A phenylalanine on a beta strand, two places along from an arginine, marks this site on a carboxypeptidase regulatory-like domain-containing protein from Planctomycetota. The binder is a 113-residue nanobody. All structures and outcomes here are computed; no affinity has been measured.

Target: MLKRYSFGAALLVATVLSGCADPAPKRGPIRGTVTVDGEPLAAGRVRFFALTGGISTEGVIQDGRYEIPAERGPTSGKYRVEIVTEKKTGRKVPDRDAGPGEMKDEIVNVIPPKYNRDSTTQIDYDSSADAPHDFNLKTK

Starting nanobody: EVQLVESGGGVVQPGGSLRLSCVASRITVSDLSMAWYRQTPGNQRDWLATIFRSGRTVYADSVKGRFTVSRDNAKNTVYLQMNSLRPEDTALYYCRDSTFDYWGQGTLVTVSS

Backbone model:
Amino acid sequence: MLKRYSFGAALLVATVLSGCADPAPKRGPIRGTVTVDGEPLAAGRVRFFALTGGISTEGVIQDGRYEIPAERGPTSGKYRVEIVTEKKTGRKVPDRDAGPGEMKDEIVNVIPPKYNRDSTTQIDYDSSADAPHDFNLKTK
Amino acid sequence: EVQLVESGGGVVQPGGSLRLSCVASRITVSDLSMAWYRQTPGNQRDWLATIFRSGRTVYADSVKGRFTVSRDNAKNTVYLQMNSLRPEDTALYYCRDSTFDYWGQGTLVTVSS
């Protein structure tokens, strides 16, 4: 007695449809301006601490502007932001790494702790968007 | 979230060697100064070695000539090669980045006769 139909169809050729694996998160450029009491910050650093997603990344601030190019930039995510400055005092101190008699500018940090070690400043960064991220700091 | 994960610790006889690894995620070791520290119970963490962004290295006197720090940028990994190990090298070993101040969990090295 032959069975007319059963489960012989279990040998059907299975079409393997692979789901797309997400590529590694893309790094993007990040840029913006930094002011202190309305004035451009002459020199300093901006640090992006990754909170959710992202890659922790640091940029150099010069003449109130910073830009990290895409190859070193962050990925999309939420970041805590710290800003520190290197303000020249106008005094000269010995530059021991440059040889005898060489002088360099004395530098101090004038940014209040609420913008660096105590910072609660956060951004949401989208590496696919072309939007600046500006920071306007107050010393009072 | 950012992680530094140390590995390669274990038990070794005096005079032996170990290589520690620190695999980083969500930071880029080639952009940073990376350092190794160690800690014994009840003591502060002691600095051992730093590899700067440039690739230049510096060492504490207690380990100079016996330990070598290096990195593999393609693997986002920092290494500590430890040779001529002594019982006083027994400690929990940490890697650290100096910019963001991230620390690993540590890997235990025991040098015991």

Numbering is sequential along each chain, not an antibody scheme. Each round changes the parent, meaning the best nanobody so far.

Round 1 is R26Y/Y102R. In CDR1, R26 touches target G53 and pairs backbones with target S56, while Y102 in CDR3 hydrogen-bonds to that serine. Is binding increased, decreased or unchanged?

Prediction: Sharply decreased. The model finds no convincing way to dock the variant. Both changes disturb the grip around target S56, so either could be responsible.

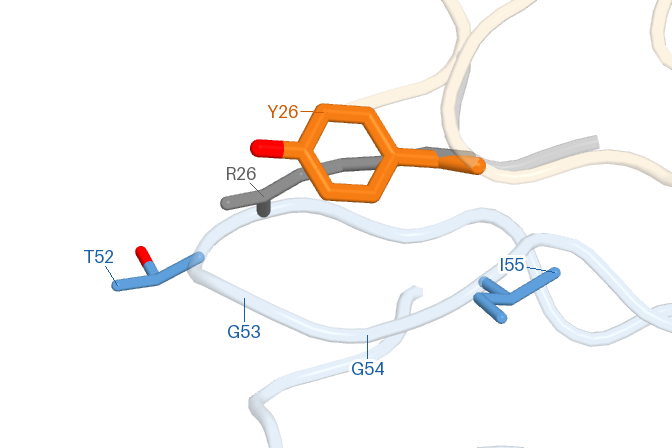
R26Y on the parent's pose near target G53 and G54, with the old side chain gray, the new one orange and the target blue. In every panel, a dashed line is a polar contact in that particular model; the text counts only contacts that most of the models share.

Round 2 stays in CDR1, where I27 rests against target S56 and T28 hydrogen-bonds to target R27. What happens to binding with I27Y/T28D?

Prediction: It gets much weaker, with no reliable pose. Aspartate looks a natural partner for arginine, but any benefit may be outweighed by the bulkier tyrosine next door.

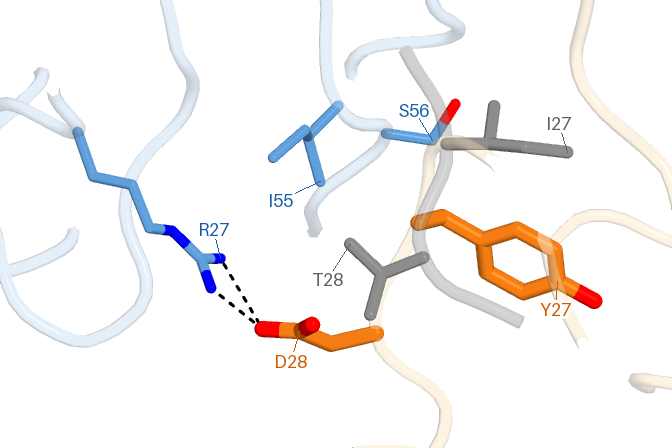
I27Y/T28D beside target R27, I55 and S56.

Round 3 turns to CDR3. F100 lies across target R47, F49, S56, T57 and E58, and Y102 bonds to target S56. Would F100L/Y102F improve on the parent?

Prediction: No, a large setback, and the docking becomes uncertain. Both residues stay hydrophobic, but the pair gives up a broad ring and a hydroxyl.

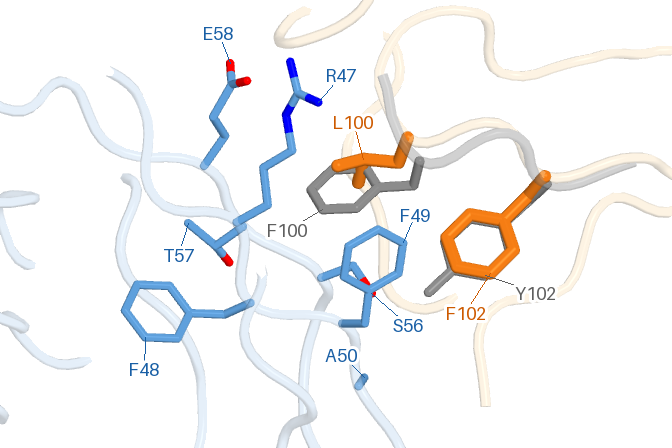
F100L/Y102F on the parent's pose near target R47, F49 and S56.

Round 4 is I27L/V58N. I27 leans on target S56, and V58 in CDR2 has no lasting contact. Is this beneficial, detrimental or neutral?

Prediction: Beneficial, and it becomes the parent. L27 only grazes target I55 and S56, while N58 hydrogen-bonds to the backbone of target A98. That bond, which valine's side chain cannot make, is a plausible source of the gain, though neither change is tested alone.

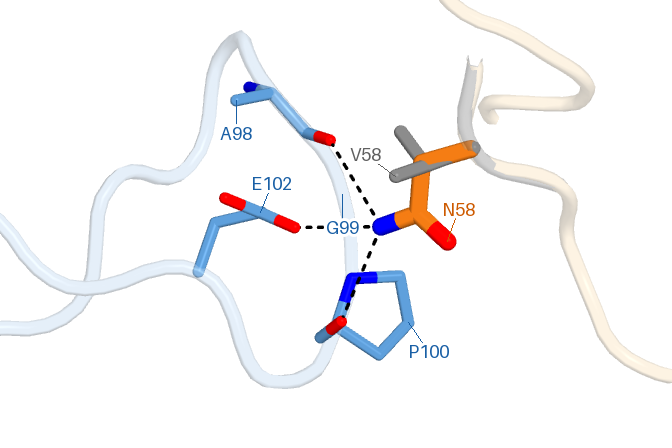
V58N near target A98, G99 and P100, with the old binder laid onto the new pose.

Round 5 is L27S/T50L. L27 brushes target I55 and S56, and T50 in CDR2 hydrogen-bonds to the backbone of target D97. Does binding rise, fall or hold?

Prediction: It falls steeply, leaving no trustworthy pose. Serine removes hydrophobic bulk and leucine removes a hydroxyl; this round cannot separate the two.

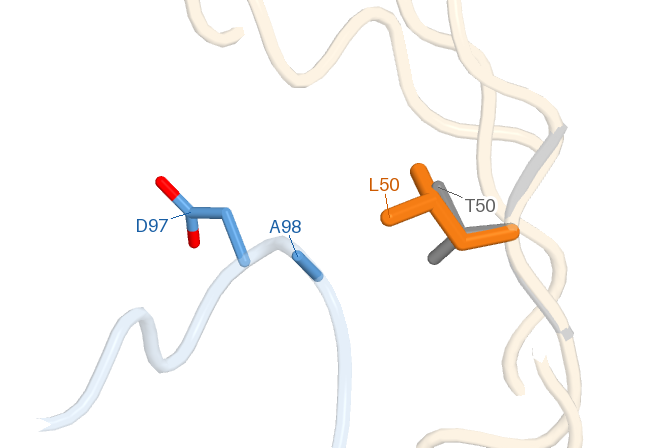
T50L on the parent's pose beside target D97 and A98.

Round 6 revisits F100, over the target's strands, and Y102, bonded to target S56. What does F100D/Y102F do to binding?

Prediction: It weakens greatly, and no dependable complex forms. Aspartate might pair with target R47, but it also brings negative charge toward target E58 and cannot replace a ring's surface.

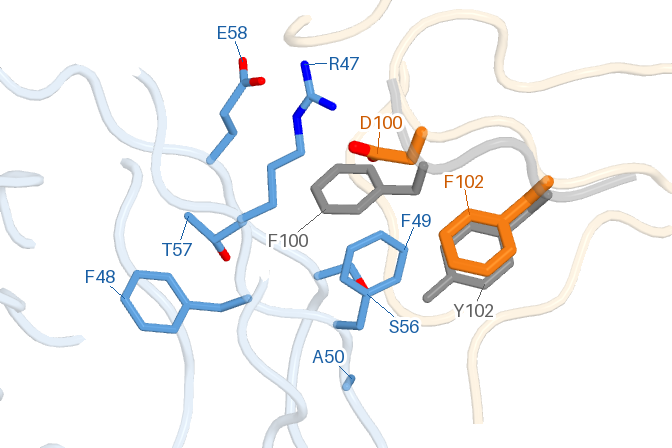
F100D/Y102F on the parent's pose near target R47, F49, S56 and E58.

Round 7 changes L27, lightly touching target I55 and S56, and F100, which covers target R47 and F49. Is L27R/F100L a step up?

Prediction: No, a major step down, with no settled pose. Y102 is intact this time, which casts suspicion on F100L, although the new arginine could also contribute.

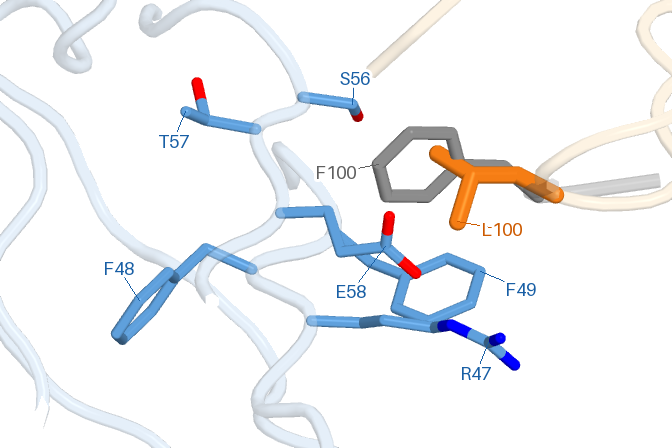
F100L on the parent's pose facing target R47, F49 and E58.

Round 8 is N58A/Y102F. N58 bonds to the backbone of target A98, and Y102 to target S56. Which label fits: beneficial, detrimental or neutral?

Prediction: Strongly detrimental. A58 barely reaches target A98, F102 rests against target F49, and binder R96 comes near the like-charged target R96. Losing two hydrogen bonds probably explains the drop. Since a pose survives Y102F here, the collapses in rounds 3 and 6 more likely involve position 100.

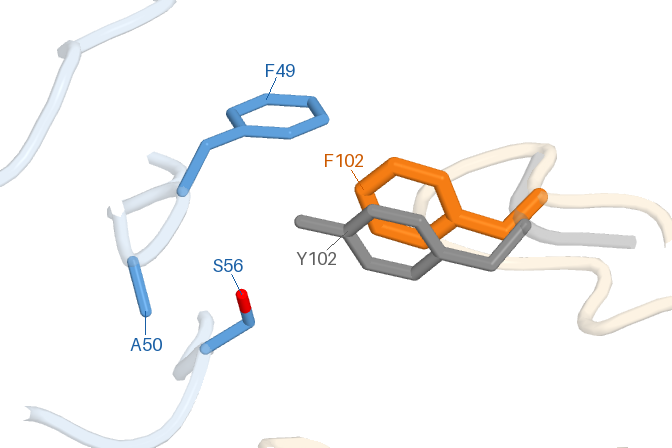
Y102F beside target F49, A50 and S56.

Round 9 is T28Y/D31E in CDR1. T28 hydrogen-bonds to target R27, and D31 skims target R72. Is binding increased, decreased or unchanged?

Prediction: About unchanged, so the parent stays. Y28 lies against target R27 and I55, and the longer E31 forms a salt bridge with target R27. These contacts may simply offset the lost hydrogen bond.

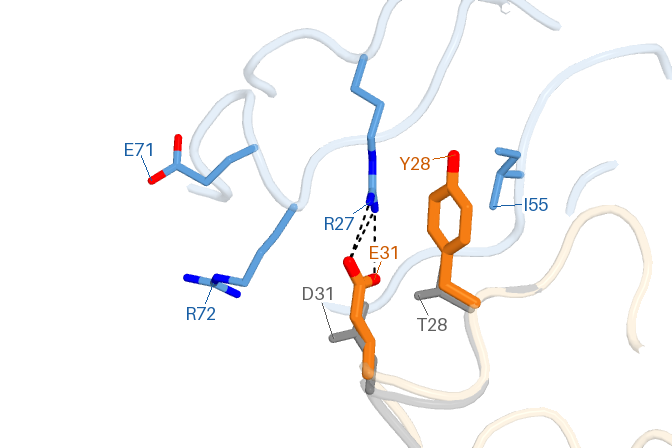
T28Y/D31E with target R27, I55, E71 and R72.

Round 10 alters N58, bonded to target A98, and F100, spread over the target's strands. What happens with N58D/F100L?

Prediction: Binding gets far weaker, and the model cannot place the nanobody reliably. Besides the lost ring, aspartate lacks the amide that lets asparagine donate a hydrogen bond to a backbone carbonyl.

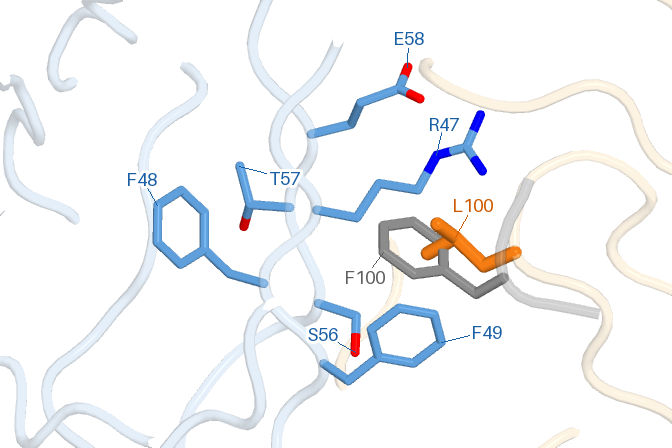
F100L on the parent's pose near target R47, F49 and T57.

Round 11 returns to F100 and Y102, which both meet target S56. Would F100L/Y102I make a better binder?

Prediction: No, a much poorer one, without a credible pose. Branched aliphatic side chains apparently cannot stand in for this aromatic pair.

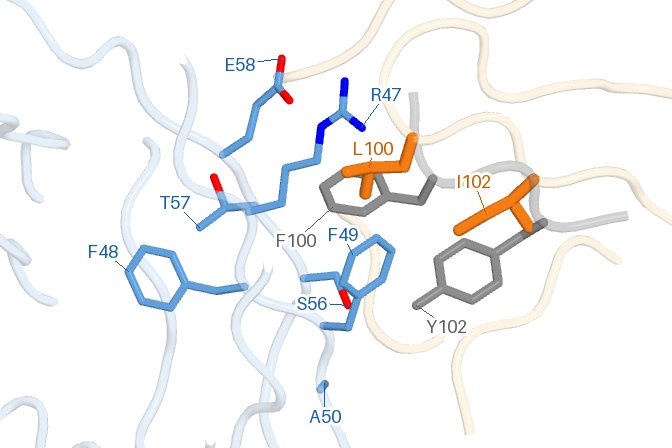
F100L/Y102I beside target R47, F49, A50 and S56.

Round 12 is R26K/F100I. R26 now hydrogen-bonds to the backbone of target G53, touches target G54 and pairs backbones with target S56; F100 covers the strands. Beneficial, detrimental or neutral?

Prediction: Severely detrimental, with the docking unresolved. Lysine keeps the charge but not arginine's flat, multi-donor tip, and isoleucine has no ring. Either loss could matter.

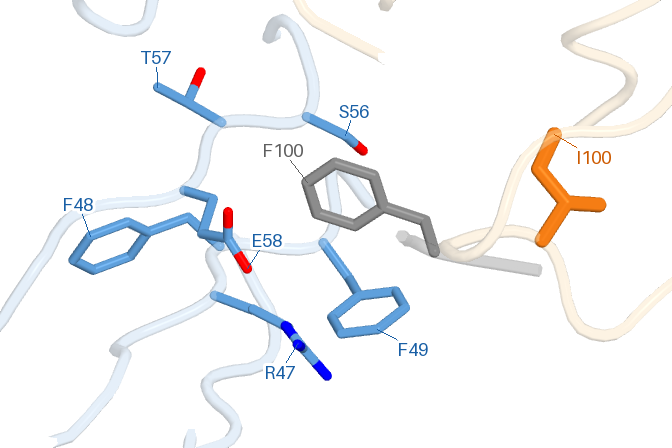
F100I on the parent's pose facing target R47, F49 and E58.

Round 13 is F100N/Y102A, replacing the ring over target F49 and the hydroxyl bonded to target S56. Does binding go up, go down or stay put?

Prediction: Far down, with no stable placement. The smaller side chains probably leave too little surface against the strands.

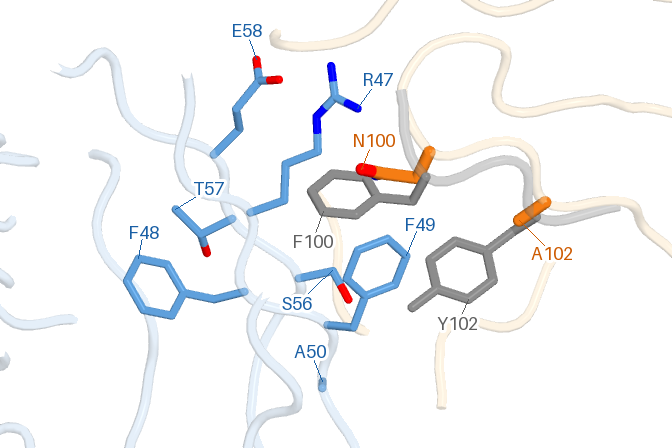
F100N/Y102A on the parent's pose near target R47, F49 and S56.

In round 14, F52 in CDR2 starts against target A98, and T99 in CDR3 against target E58. What does F52I/T99I do to binding?

Prediction: It gets weaker. I99 touches target R47 as well as E58, but I52 loses steady contact. The ring's reach may be worth more than extra hydrophobic contact with two charged residues.

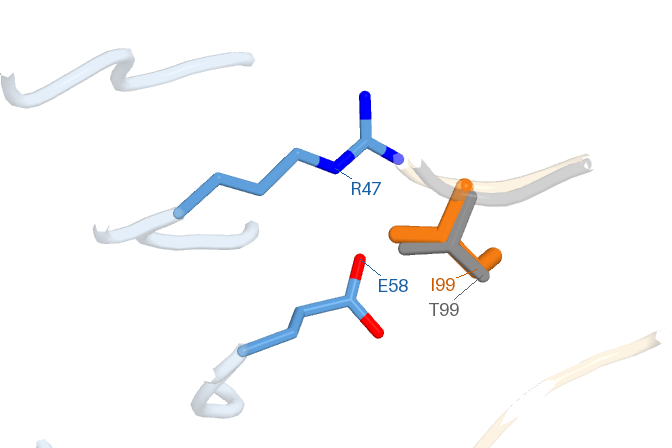
T99I beside target R47 and E58.

Round 15 changes L27, at the edge of target I55 and S56, and N58, bonded to target A98. Should L27D/N58R replace the parent?

Prediction: No, it is a large setback with no clear pose. Aspartate puts charge in a previously hydrophobic position, and arginine may be too long to preserve the backbone bond.

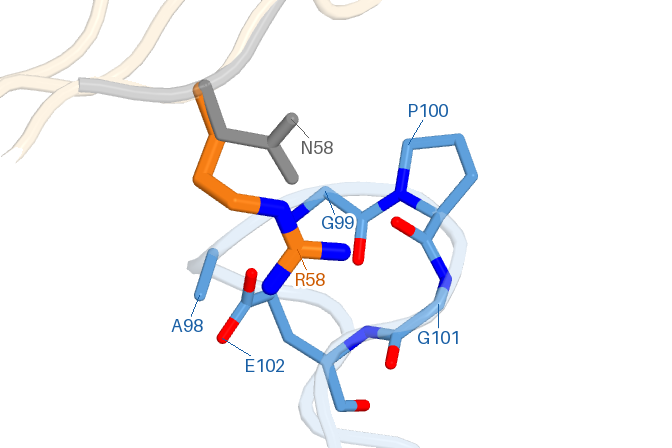
N58R on the parent's pose along target A98 through E102.

Round 16 is T50L/F52Y. T50 bonds to the backbone of target D97, and F52 touches target A98. Beneficial, detrimental or neutral?

Prediction: Beneficial, and both changes carry forward. L50 settles against the methyl-bearing target A98, while Y52 touches and hydrogen-bonds to target E102. The credit cannot be divided, but leucine is workable here, which points toward L27S as the trouble in round 5.

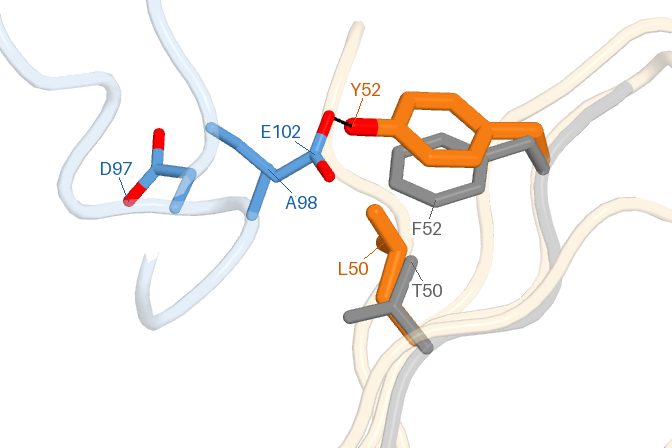
T50L/F52Y with target D97, A98 and E102.

Round 17 is Y52L/Y102A. The tyrosines hydrogen-bond to target E102 and S56, respectively. Is binding increased, decreased or unchanged?

Prediction: Greatly decreased. Neither replacement keeps a steady contact. Binder R56 also loses its salt bridge with target E102, and N58 its bond to the backbone of target P100. New contacts, including binder Y37 with target D97 and binder R26 with target A50, do not compensate, suggesting that one or both rings help seat the interface.

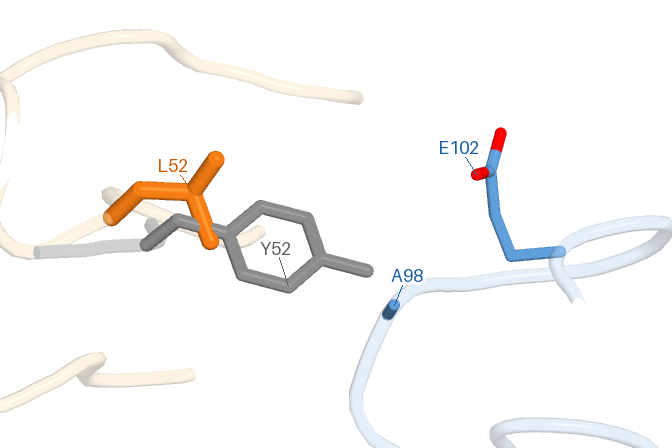
Y52L near target A98 and E102.

Round 18 takes Y52, bonded to target E102, and S98 in CDR3, which just brushes target D97. What happens with Y52F/S98T?

Prediction: Binding improves, and both changes are kept. F52 touches target A98 and E102, while T98 fits against target D97, perhaps helped by its extra methyl. With round 17 in mind, the ring at 52 seems to matter more than the hydroxyl.

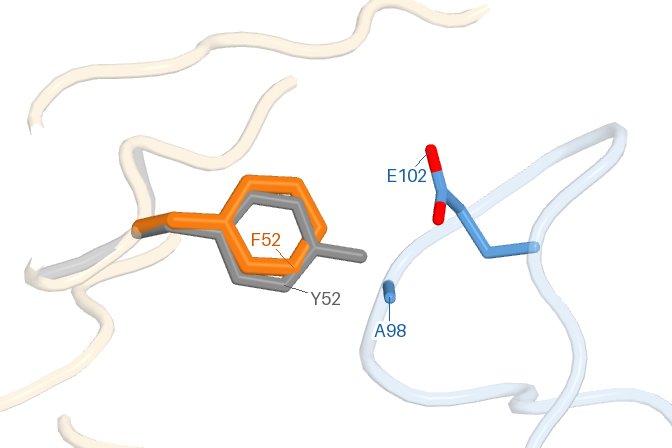
Y52F near target A98 and E102.

This is the best design overall, carrying I27L/T50L/V58N/S98T. It has a confidently modelled interface and is predicted to bind far better than the start.

Final nanobody: EVQLVESGGGVVQPGGSLRLSCVASRLTVSDLSMAWYRQTPGNQRDWLALIFRSGRTNYADSVKGRFTVSRDNAKNTVYLQMNSLRPEDTALYYCRDTTFDYWGQGTLVTVSS

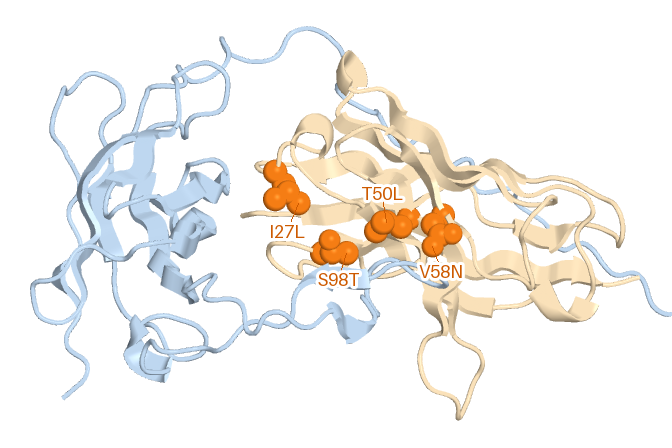
The final complex, with the target pale blue, the binder pale orange and side chains that differ from the start as orange spheres.

What does this target want? On its strands, the predictions favor phenylalanine at binder position 100, covering target R47, F49, S56, T57 and E58. They also favor tyrosine at 102 to bond with target S56, arginine at 26 beside target G53, and an aliphatic residue at 27. Binder positions 28 and 31 look more flexible.

Along the target's D97 to E102 loop, the predictions favor leucine at binder position 50, an aromatic ring at 52, asparagine at 58 for backbone hydrogen bonds, and threonine at 98. Framework W47 lies along this loop, while binder R96 and R56 form salt bridges with target D97 and E102.

Since every change comes in a pair, these preferences are inferences. The predictions argue against removing the rings at binder positions 52 and 100, dropping the hydroxyl at 102, or putting charge at 27 or 58.